# Reading a nanobody interface on a DinB family protein

The surface covered by this nanobody (VHH) is a charged loop and the neighbouring helical patch of a DinB family protein from Bacteroidota. Every structure and binding effect described here is calculated, with none measured in the laboratory.

Target sequence: MKTYCKQNLEEIKNLVAQLSNEQYTYASKLLSEATIGQHVRHILEFYQSVFNGLDSKIVNYDHRKRNLSIETDKDFAIQIMDSINTRLALEIADEPLVLEGNFCAEEGNQIQIKTTLFRELAYCLEHSIHHQALIKVGLLELNCASIIDETFGLAPATIRYKKECAQ

Starting nanobody: EVQLVESGGGLVQPGGSLRLSCAASGRTSSVYTYGWFRQAPGKGRELVASIQADDGTTYYPDSVEGRFTISRDNAKRMVYLQMNSLRAEDTAVYYCAALAEITPRDDTTYWGQGTQVTVSS

This is the structural model for those sequences.
């Protein structure tokens, strides 16, 4: 699990390194004025939420720390990606955690779900893939899609299917 | 909602110092990050300093590292930017910004109206 998360973050890091800060913070019309930087912040803050929950054994993505510098300074975002990759490289065994959150449209209904560290890392990876698909939309609007390959923002199953059909 | 009002801009000579102030009001308990940004004519806004509301962690890009310092006074609801060793390229409109929670899933950034800083001999 950790290896796949690291490979995915390295792909995002390679993209961000190629953008100017003006491109990173460009308000995309196709994304309802969202920026590539905002999508990168959402990806990274989910990983941070998992690691920040290890001491308490509770992960709550609604209560995650949020940092304006991640979405507005591409070099800082790269530093955060490197920090997350360093944590993923440690010899960390899977462990029981509690996922806490409100899944109703109405407030005040926090529930607790049994989970594990590797299950939440798998969720962070799926979350990243969805935001990468939105990042691709921003890149197309900027006329910069050449800096990523066709597999950027695709689920692994979709990539395998495409390889089978291309044979 | 969060309102931000900057003050302390002005004209200063190269090598001089200036301190900007940002008065925050409204739902300031919902703020995650305060930041200072600057915008020179014909350029985009660039981050020059940020501070996390919960633990006071700061960040500075290389262009201002060692010259600029962000700080907070929670009791007075103030955010400050101390600018030392000012250069002509620091000339810009400086904006205070606050990333704040709207709902558990949504956040937004509030901006002040800006204060002019001019570094000229």
């Amino acid at each position: 699990m950790k290896t796949y998360c690291k490979q995915n973050l390295e792909e995002i890091k390679n993209l961000v390194a190629q953008l100017s800060n003006e491109q990173y913070t460009y308000a995309s019309k196709l994304l309802s004025e969202a920026t590539i930087g905002q999508h990168v912040r959402h990806i990274l803050e989910f990983y941070q939420s998992v690691f920040n929950g290890l001491d308490s054994k509770i992960v709550n993505y609604d209560h995650r720390k949020r940092n304006l510098s991640i979405e507005t300074d591409k070099d800082f975002a790269i530093q955060i990606m490197d920090s997350i990759n360093t944590r993923l490289a440690l010899e960390i065994a899977d462990e029981p955690l509690v996922l806490e959150g409100n899944f109703c449209a109405e407030e005040g209904n926090q529930i607790q779900i049994k989970t594990t560290l590797f299950r939440e890392l798998a969720y962070c990876l799926e979350h990243s893939i969805h935001h990468q698909a939105l990042i691709k939309v921003g890149l197309l609007e900027l006329n910069c899609a050449s800096i990523i390959d066709e597999t950027f923002g695709l689920a692994p199953a979709t990539i395998r299917y495409k390889k089978e059909c291309a044979q | 909602e969060v309102q931000l009002v900057e003050s302390g801009g002005g004209l200063v000579q190269p090598g001089g110092s200036l301190r900007l102030s940002c008065a925050a009001s409204g739902r300031t308990s919902s703020v995650y990050t305060y930041g200072w940004f600057r915008q020179a004519p014909g350029k985009g806004r660039e981050l020059v300093a940020s501070i996390q509301a919960d633990d006071g962690t700061t960040y500075y890009p290389d262009s201002v590292e060692g010259r600029f310092t962000i700080s907070r006074d929670n009791a007075k609801r103030m955010v400050y930017l101390q600018m030392n060793s000012l250069r002509a390229e620091d000339t810009a409109v400086y904006y205070c910004a606050a990333l704040a929670e709207i709902t558990p899933r949504d956040d937004t950034t509030y901006w002040g109206q800006g204060t002019q800083v001019t570094v000229s001999s």

Numbering runs sequentially along each chain, without an antibody scheme. The target loop spans Asp62 to Asn67, and the helical patch includes Leu68, Ser69 and Thr72. Each design is made from, and compared with, the template, meaning the best design so far. All edits are in the binder.

## Design 1

What does Y32H, in CDR1, do to the complex?

Result: It is predicted to stabilize the complex. Tyr32 hydrogen-bonds to target Arg66 and packs against it; His32 keeps the packing and bonds to the arginine's backbone. Binder Glu101 gains packing and a salt bridge with Arg66, and binder Pro104 adds a backbone hydrogen bond to target Arg64. These neighbouring gains may explain the benefit. This design becomes the template.

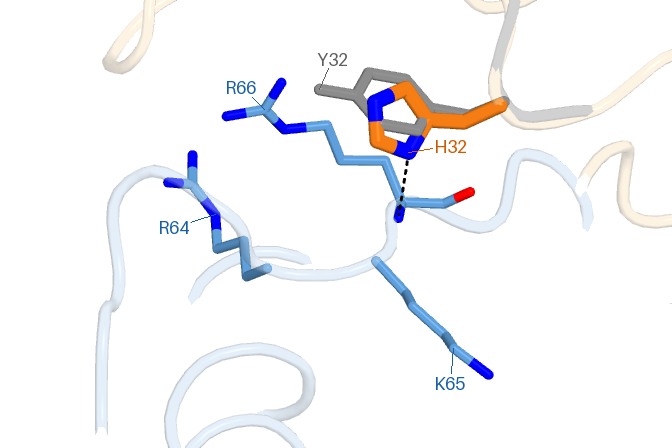
Y32H beside target Arg64, Lys65 and Arg66, with the old side chain gray, the new one orange and target residues blue. Each close-up shows one of several predicted models, with close polar atoms joined by dashes; some don't hold up in repeat predictions, and the text doesn't count them.

## Design 2

How does T109V, in CDR3, fare?

Result: Strong destabilization is predicted, with no reliable placement of the binder. Thr109 rests against target Leu68. Valine has a similar shape, with a methyl replacing the hydroxyl, and would normally suit a leucine partner, so this contact does not explain the result. The edit is set aside.

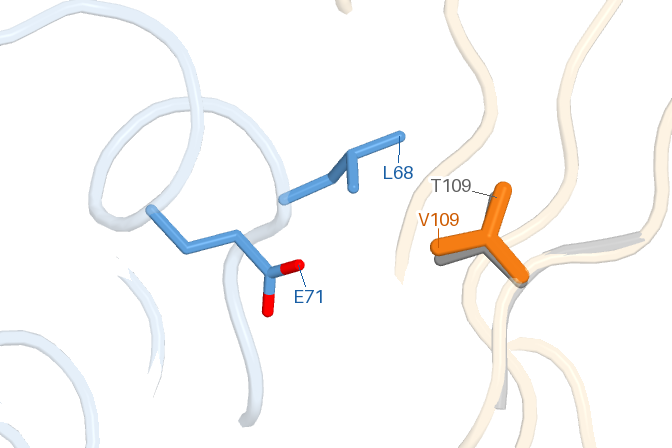
T109V overlaid on the template's pose, near target Leu68 and Glu71.

## Design 3

What follows from T103V, also in CDR3?

Result: The edit is predicted to destabilize the complex severely, leaving the binding geometry uncertain. Thr103 only grazes target Arg66. Its hydroxyl might help shape CDR3, but the interface offers no clear cause. Threonine stays.

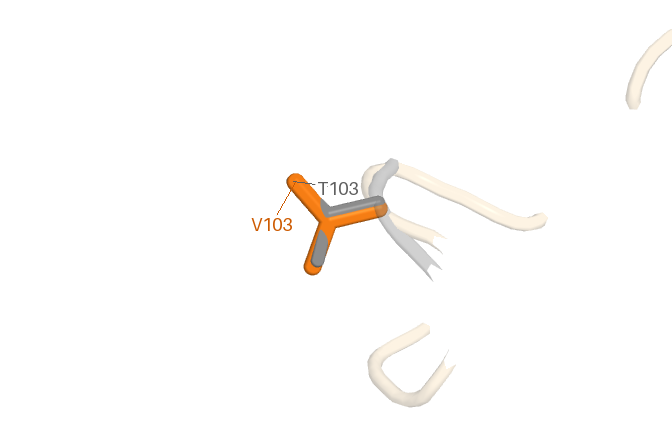
T103V on the template's pose, with no target residue near enough to draw.

## Design 4

What is the effect of P104N in CDR3?

Result: The complex is predicted to be much less stable, and no convincing arrangement emerges. Pro104 lies against target Asp62, while its backbone hydrogen-bonds to target Arg64 and Arg66. Asparagine could in principle make the same backbone bonds, so why it fares poorly is unclear. The template is unchanged.

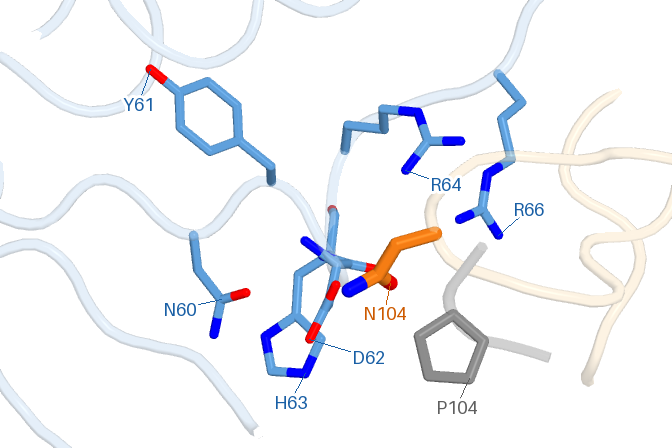
P104N superimposed on the template's pose, near target Asp62, Arg64 and Arg66.

## Design 5

What happens when H32D and T33M in CDR1 join E101I in CDR3?

Result: Together they are predicted to destabilize the complex greatly, and the binder cannot be placed with confidence. In the template, His32 and Glu101 both engage target Arg66, while Thr33 hydrogen-bonds to the backbone of Arg66 and Leu68 and packs on the leucine. Methionine lacks threonine's hydroxyl and isoleucine cannot form a salt bridge. Either loss could matter, as could the new charge at 32, but their effects cannot be separated. None is kept.

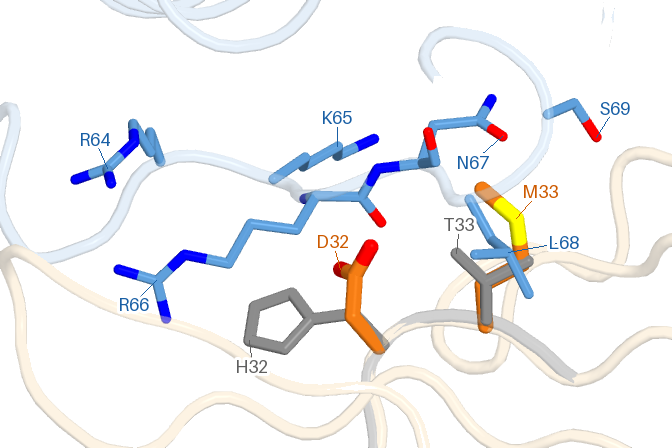
H32D and T33M on the template's pose, beside target Arg66, Asn67 and Leu68.

## Design 6

How does the complex respond to D55E in CDR2?

Result: A large destabilization is predicted, without a dependable binding mode. Asp55 forms a salt bridge with target Lys65. Glutamate preserves the charge and adds one methylene, which might disturb the CDR2 turn, though the contacts do not settle this. Aspartate remains.

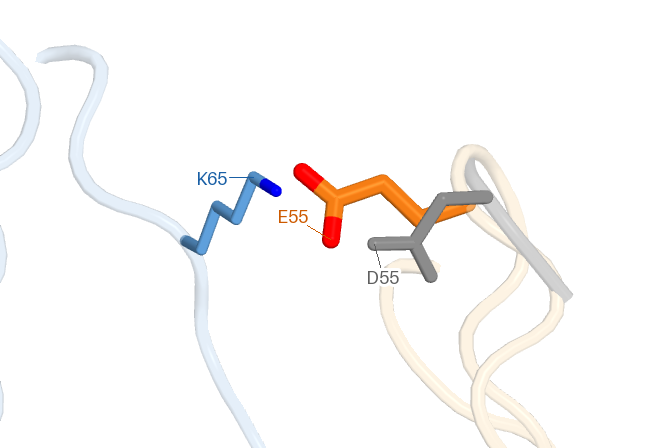
D55E overlaid on the template's pose, with target Lys65.

## Design 7

What does D54N, next door in CDR2, change?

Result: This edit is predicted to destabilize the complex sharply, and the docking becomes uncertain. Asp54 also pairs with target Lys65. Asparagine is about the same size but neutral, so the loss of that charge attraction is a plausible cause. The template keeps Asp54.

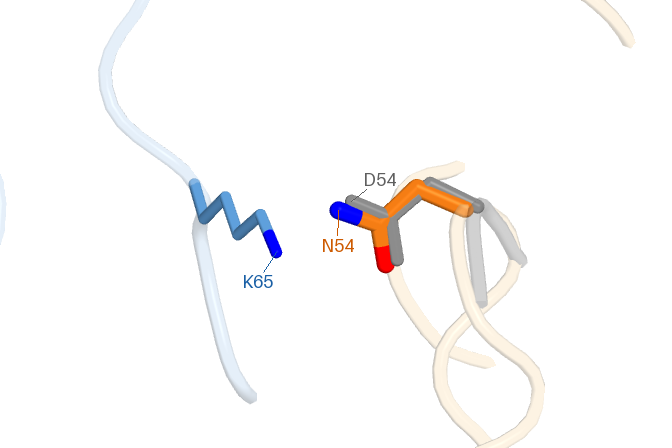
D54N on the template's pose, next to target Lys65.

## Design 8

What comes of A97G, at the base of CDR3?

Result: Stabilization of the complex is predicted. Ala97 only brushes target Leu68, and Gly97 makes no lasting target contact. Binder Arg105 gains packing and a salt bridge with target Asp62, while binder Pro104 loses its backbone bond to Arg64. The benefit is probably indirect, with the extra room or flexibility letting CDR3 settle differently. This is the new template.

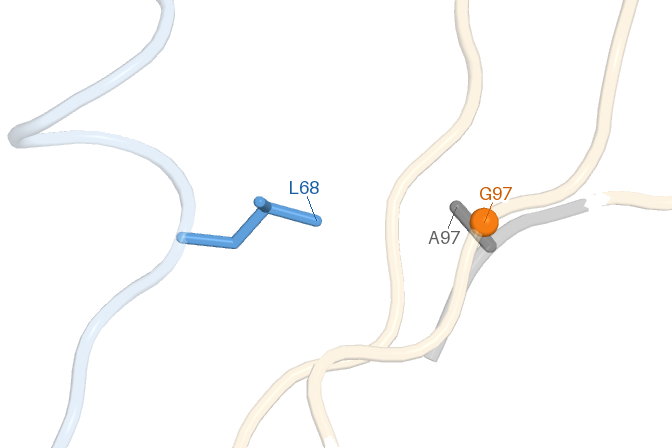
A97G beside target Leu68.

## Design 9

How does G97R, at the same position, compare?

Result: It is predicted to destabilize the complex heavily. Where glycine has no steady partner, Arg97 packs on target Leu68 and forms a salt bridge with Glu71, but the binder shifts.

Binder Leu47 gains packing on target Leu68 and Thr72, and binder His32 trades its bond to the Arg66 backbone for another hydrogen bond to that residue. Binder Thr33 loses its bond to the Leu68 backbone, and binder Ser50 its bond to target Ser69. The bulky arginine seems to cost more in overall fit than its salt bridge repays. Gly97 stays.

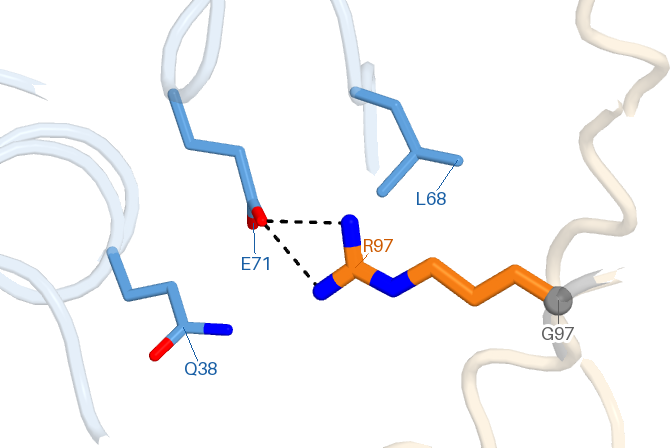
G97R near target Gln38, Leu68 and Glu71, with the old binder laid onto the new pose.

## Design 10

What do S50N in CDR2 and L99F and E101D in CDR3 do together?

Result: The prediction is a much less stable complex, with no well-defined binding mode. Ser50 hydrogen-bonds to target Ser69, Leu99 sits against Arg66, Asn67 and Leu68, and Glu101 packs and pairs with Arg66. Larger side chains at 50 and 99 might crowd the interface, and the shorter aspartate might reach less well. No single edit can be blamed, and all are dropped.

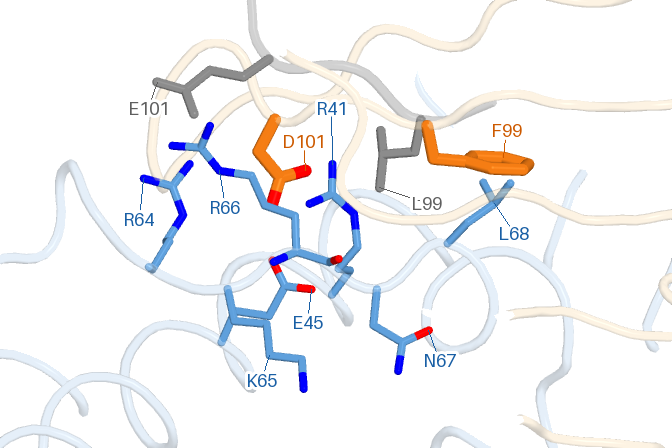
L99F and E101D superimposed on the template's pose, near target Arg66, Asn67 and Leu68.

## Design 11

What is the outcome of P104E in CDR3?

Result: Predicted stability is essentially unchanged. Glu104 keeps proline's backbone bond to target Arg66, but replaces its packing on Asp62 with a close approach of like charges. New hydrogen bonds to target Asn102 and Gln110 may offset that repulsion. Proline is thus not indispensable, and lost rigidity alone seems unlikely to explain P104N, although that edit had a different template. Pro104 is retained.

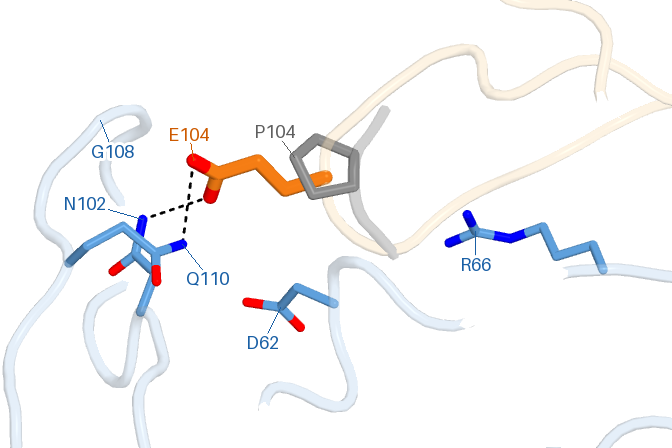
P104E among target Asp62, Arg66, Asn102 and Gln110.

## Design 12

How does D54E, in CDR2, turn out?

Result: It is predicted to destabilize the complex markedly, leaving the binder's position unresolved. Glutamate keeps the charge that Asp54 offers target Lys65, but holds it farther out. Taken with D54N, this suggests that both charge and length matter here. The edit is discarded.

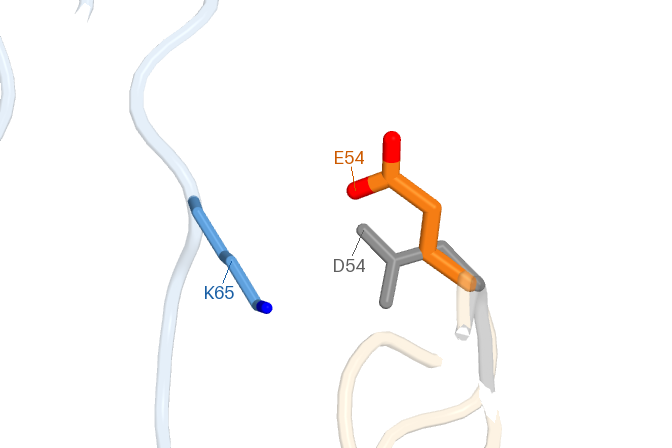
D54E overlaid on the template's pose, with target Lys65.

## Design 13

What results from S50V in CDR2 with L99F and P104A in CDR3?

Result: Severe destabilization is predicted, and no trustworthy pose is found. Valine cannot reproduce Ser50's hydrogen bond to target Ser69, phenylalanine adds bulk where Leu99 meets Arg66 to Leu68, and alanine removes the ring lying against Asp62. Design 10 also changes positions 50 and 99, which casts suspicion on both without isolating either. The template stands.

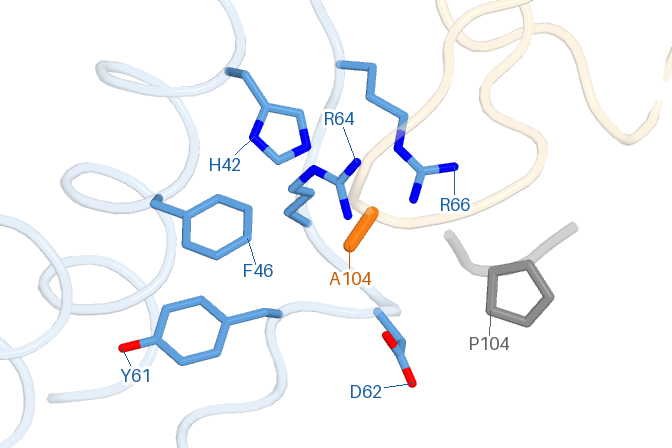
P104A on the template's pose, near target Asp62, Arg64 and Arg66.

## Design 14

What happens with H32W in CDR1 plus D106Y and T109V in CDR3?

Result: The combination is predicted to stabilize the complex. Trp32 gives up histidine's backbone bond but packs on target Lys65 as well as Arg66; a broad aromatic ring suits such long, positive side chains. Asp106 only skims Arg66, and Tyr106 has no persistent target contact. Val109 packs on Leu68 as threonine does. Binder Thr33 loses its bond to the Arg66 backbone, and binder Asp55 its salt bridge to Lys65.

No one edit can claim the gain. T109V is strongly unfavorable in Design 2, so its effect appears to depend on the surrounding sequence. All three edits enter the template.

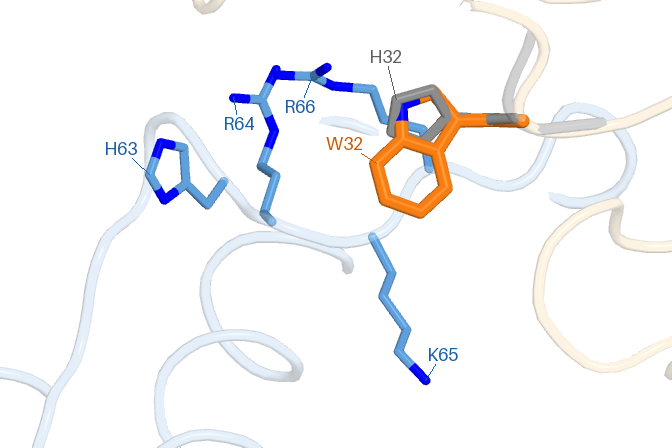
H32W beside target Lys65 and Arg66.

## Design 15

What does Q52E, in CDR2, bring?

Result: The complex is predicted to be greatly destabilized. Gln52 hydrogen-bonds to the backbone of target Arg66 and packs on Asn67. Glu52 instead forms a salt bridge with Lys65 and a hydrogen bond to Asn67. Binder Thr33 and Asp55 recover the contacts lost in Design 14, while binder Glu101 stops packing on Arg66.

Glutamate cannot donate a hydrogen bond as glutamine's amide can, and the lost backbone link may outweigh the new pairings. Gln52 stays.

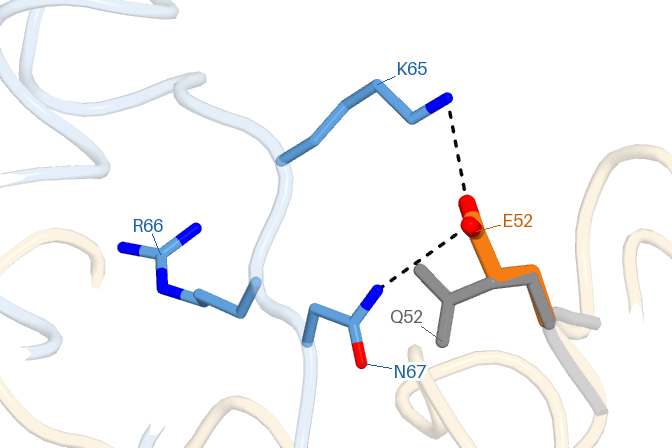
Q52E near target Lys65, Arg66 and Asn67.

## Design 16

What difference does W32Q make in CDR1?

Result: The edit is predicted to leave stability about level. Gln32 lacks tryptophan's packing on target Lys65, but still packs on Arg66 and bonds to its backbone. Binder Thr33 regains its own bond to that backbone, and binder Asp107 adds packing on Arg66. Polar contacts appear able to substitute for the ring, so Design 14's gain need not rest on tryptophan. The template keeps Trp32.

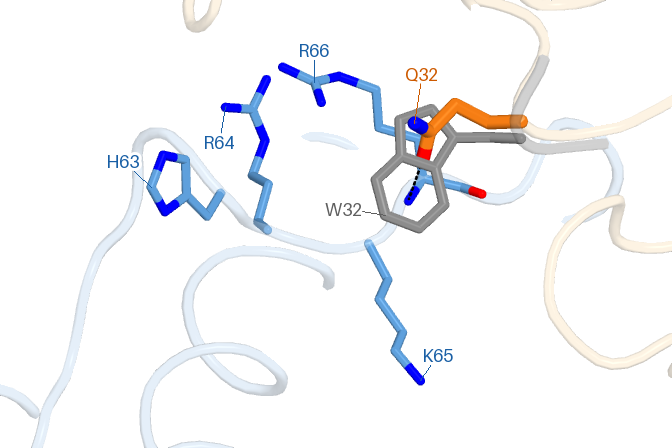
W32Q beside target Lys65 and Arg66.

## The resulting nanobody

Design 14 is the best overall, differing from the start by Y32W, A97G, D106Y and T109V. It is predicted to form a far more stable complex than the starting nanobody, with a confidently modelled interface.

Final sequence: EVQLVESGGGLVQPGGSLRLSCAASGRTSSVWTYGWFRQAPGKGRELVASIQADDGTTYYPDSVEGRFTISRDNAKRMVYLQMNSLRAEDTAVYYCGALAEITPRYDTVYWGQGTQVTVSS

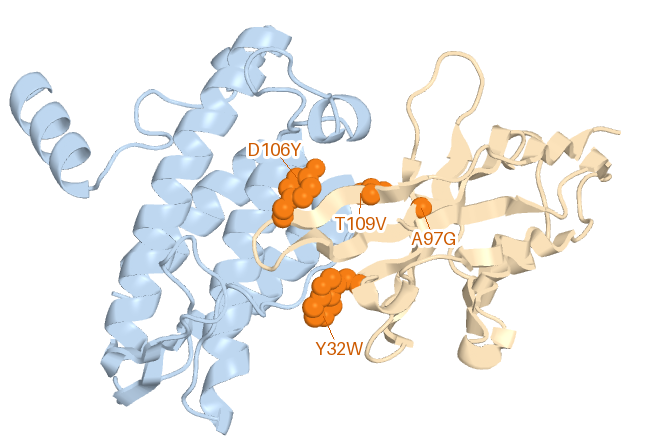
The whole final complex, with the target pale blue, the binder pale orange and side chains that differ from the start as orange spheres.

## What this target wants

The predictions favor a binder that surrounds target Arg66. Binder Glu101 and Asp107 supply negative charge, with Asp107 also reaching target Arg41. Leu99 packs against the arginine, and Gln52 and the backbone of Pro104 hydrogen-bond to it. Position 32 accepts a side chain that packs there, whether histidine, tryptophan or glutamine. Along the same target loop, Lys65 pairs with the short acidic side chain of binder Asp54, and Asp62 with binder Arg105.

On the helical patch, target Leu68 is covered by binder Thr33, Phe37, Leu99 and Val109, with glycine favored nearby at 97. The small hydroxyl side chain of binder Ser50 meets target Ser69, and binder Tyr59 bonds to Asp73 and packs on Phe76. Tyr59 and Phe37 are never edited, so their importance is inferred from contacts alone.

The predictions discourage arginine at 97, glutamate at 52, 54 or 55, asparagine at 54 or 104, and valine at 103. Valine at 109 is supported only in a background with Gly97 and Tyr106. A new salt bridge is no assurance of a predicted gain, especially when it comes at the expense of hydrogen bonds to the target's backbone.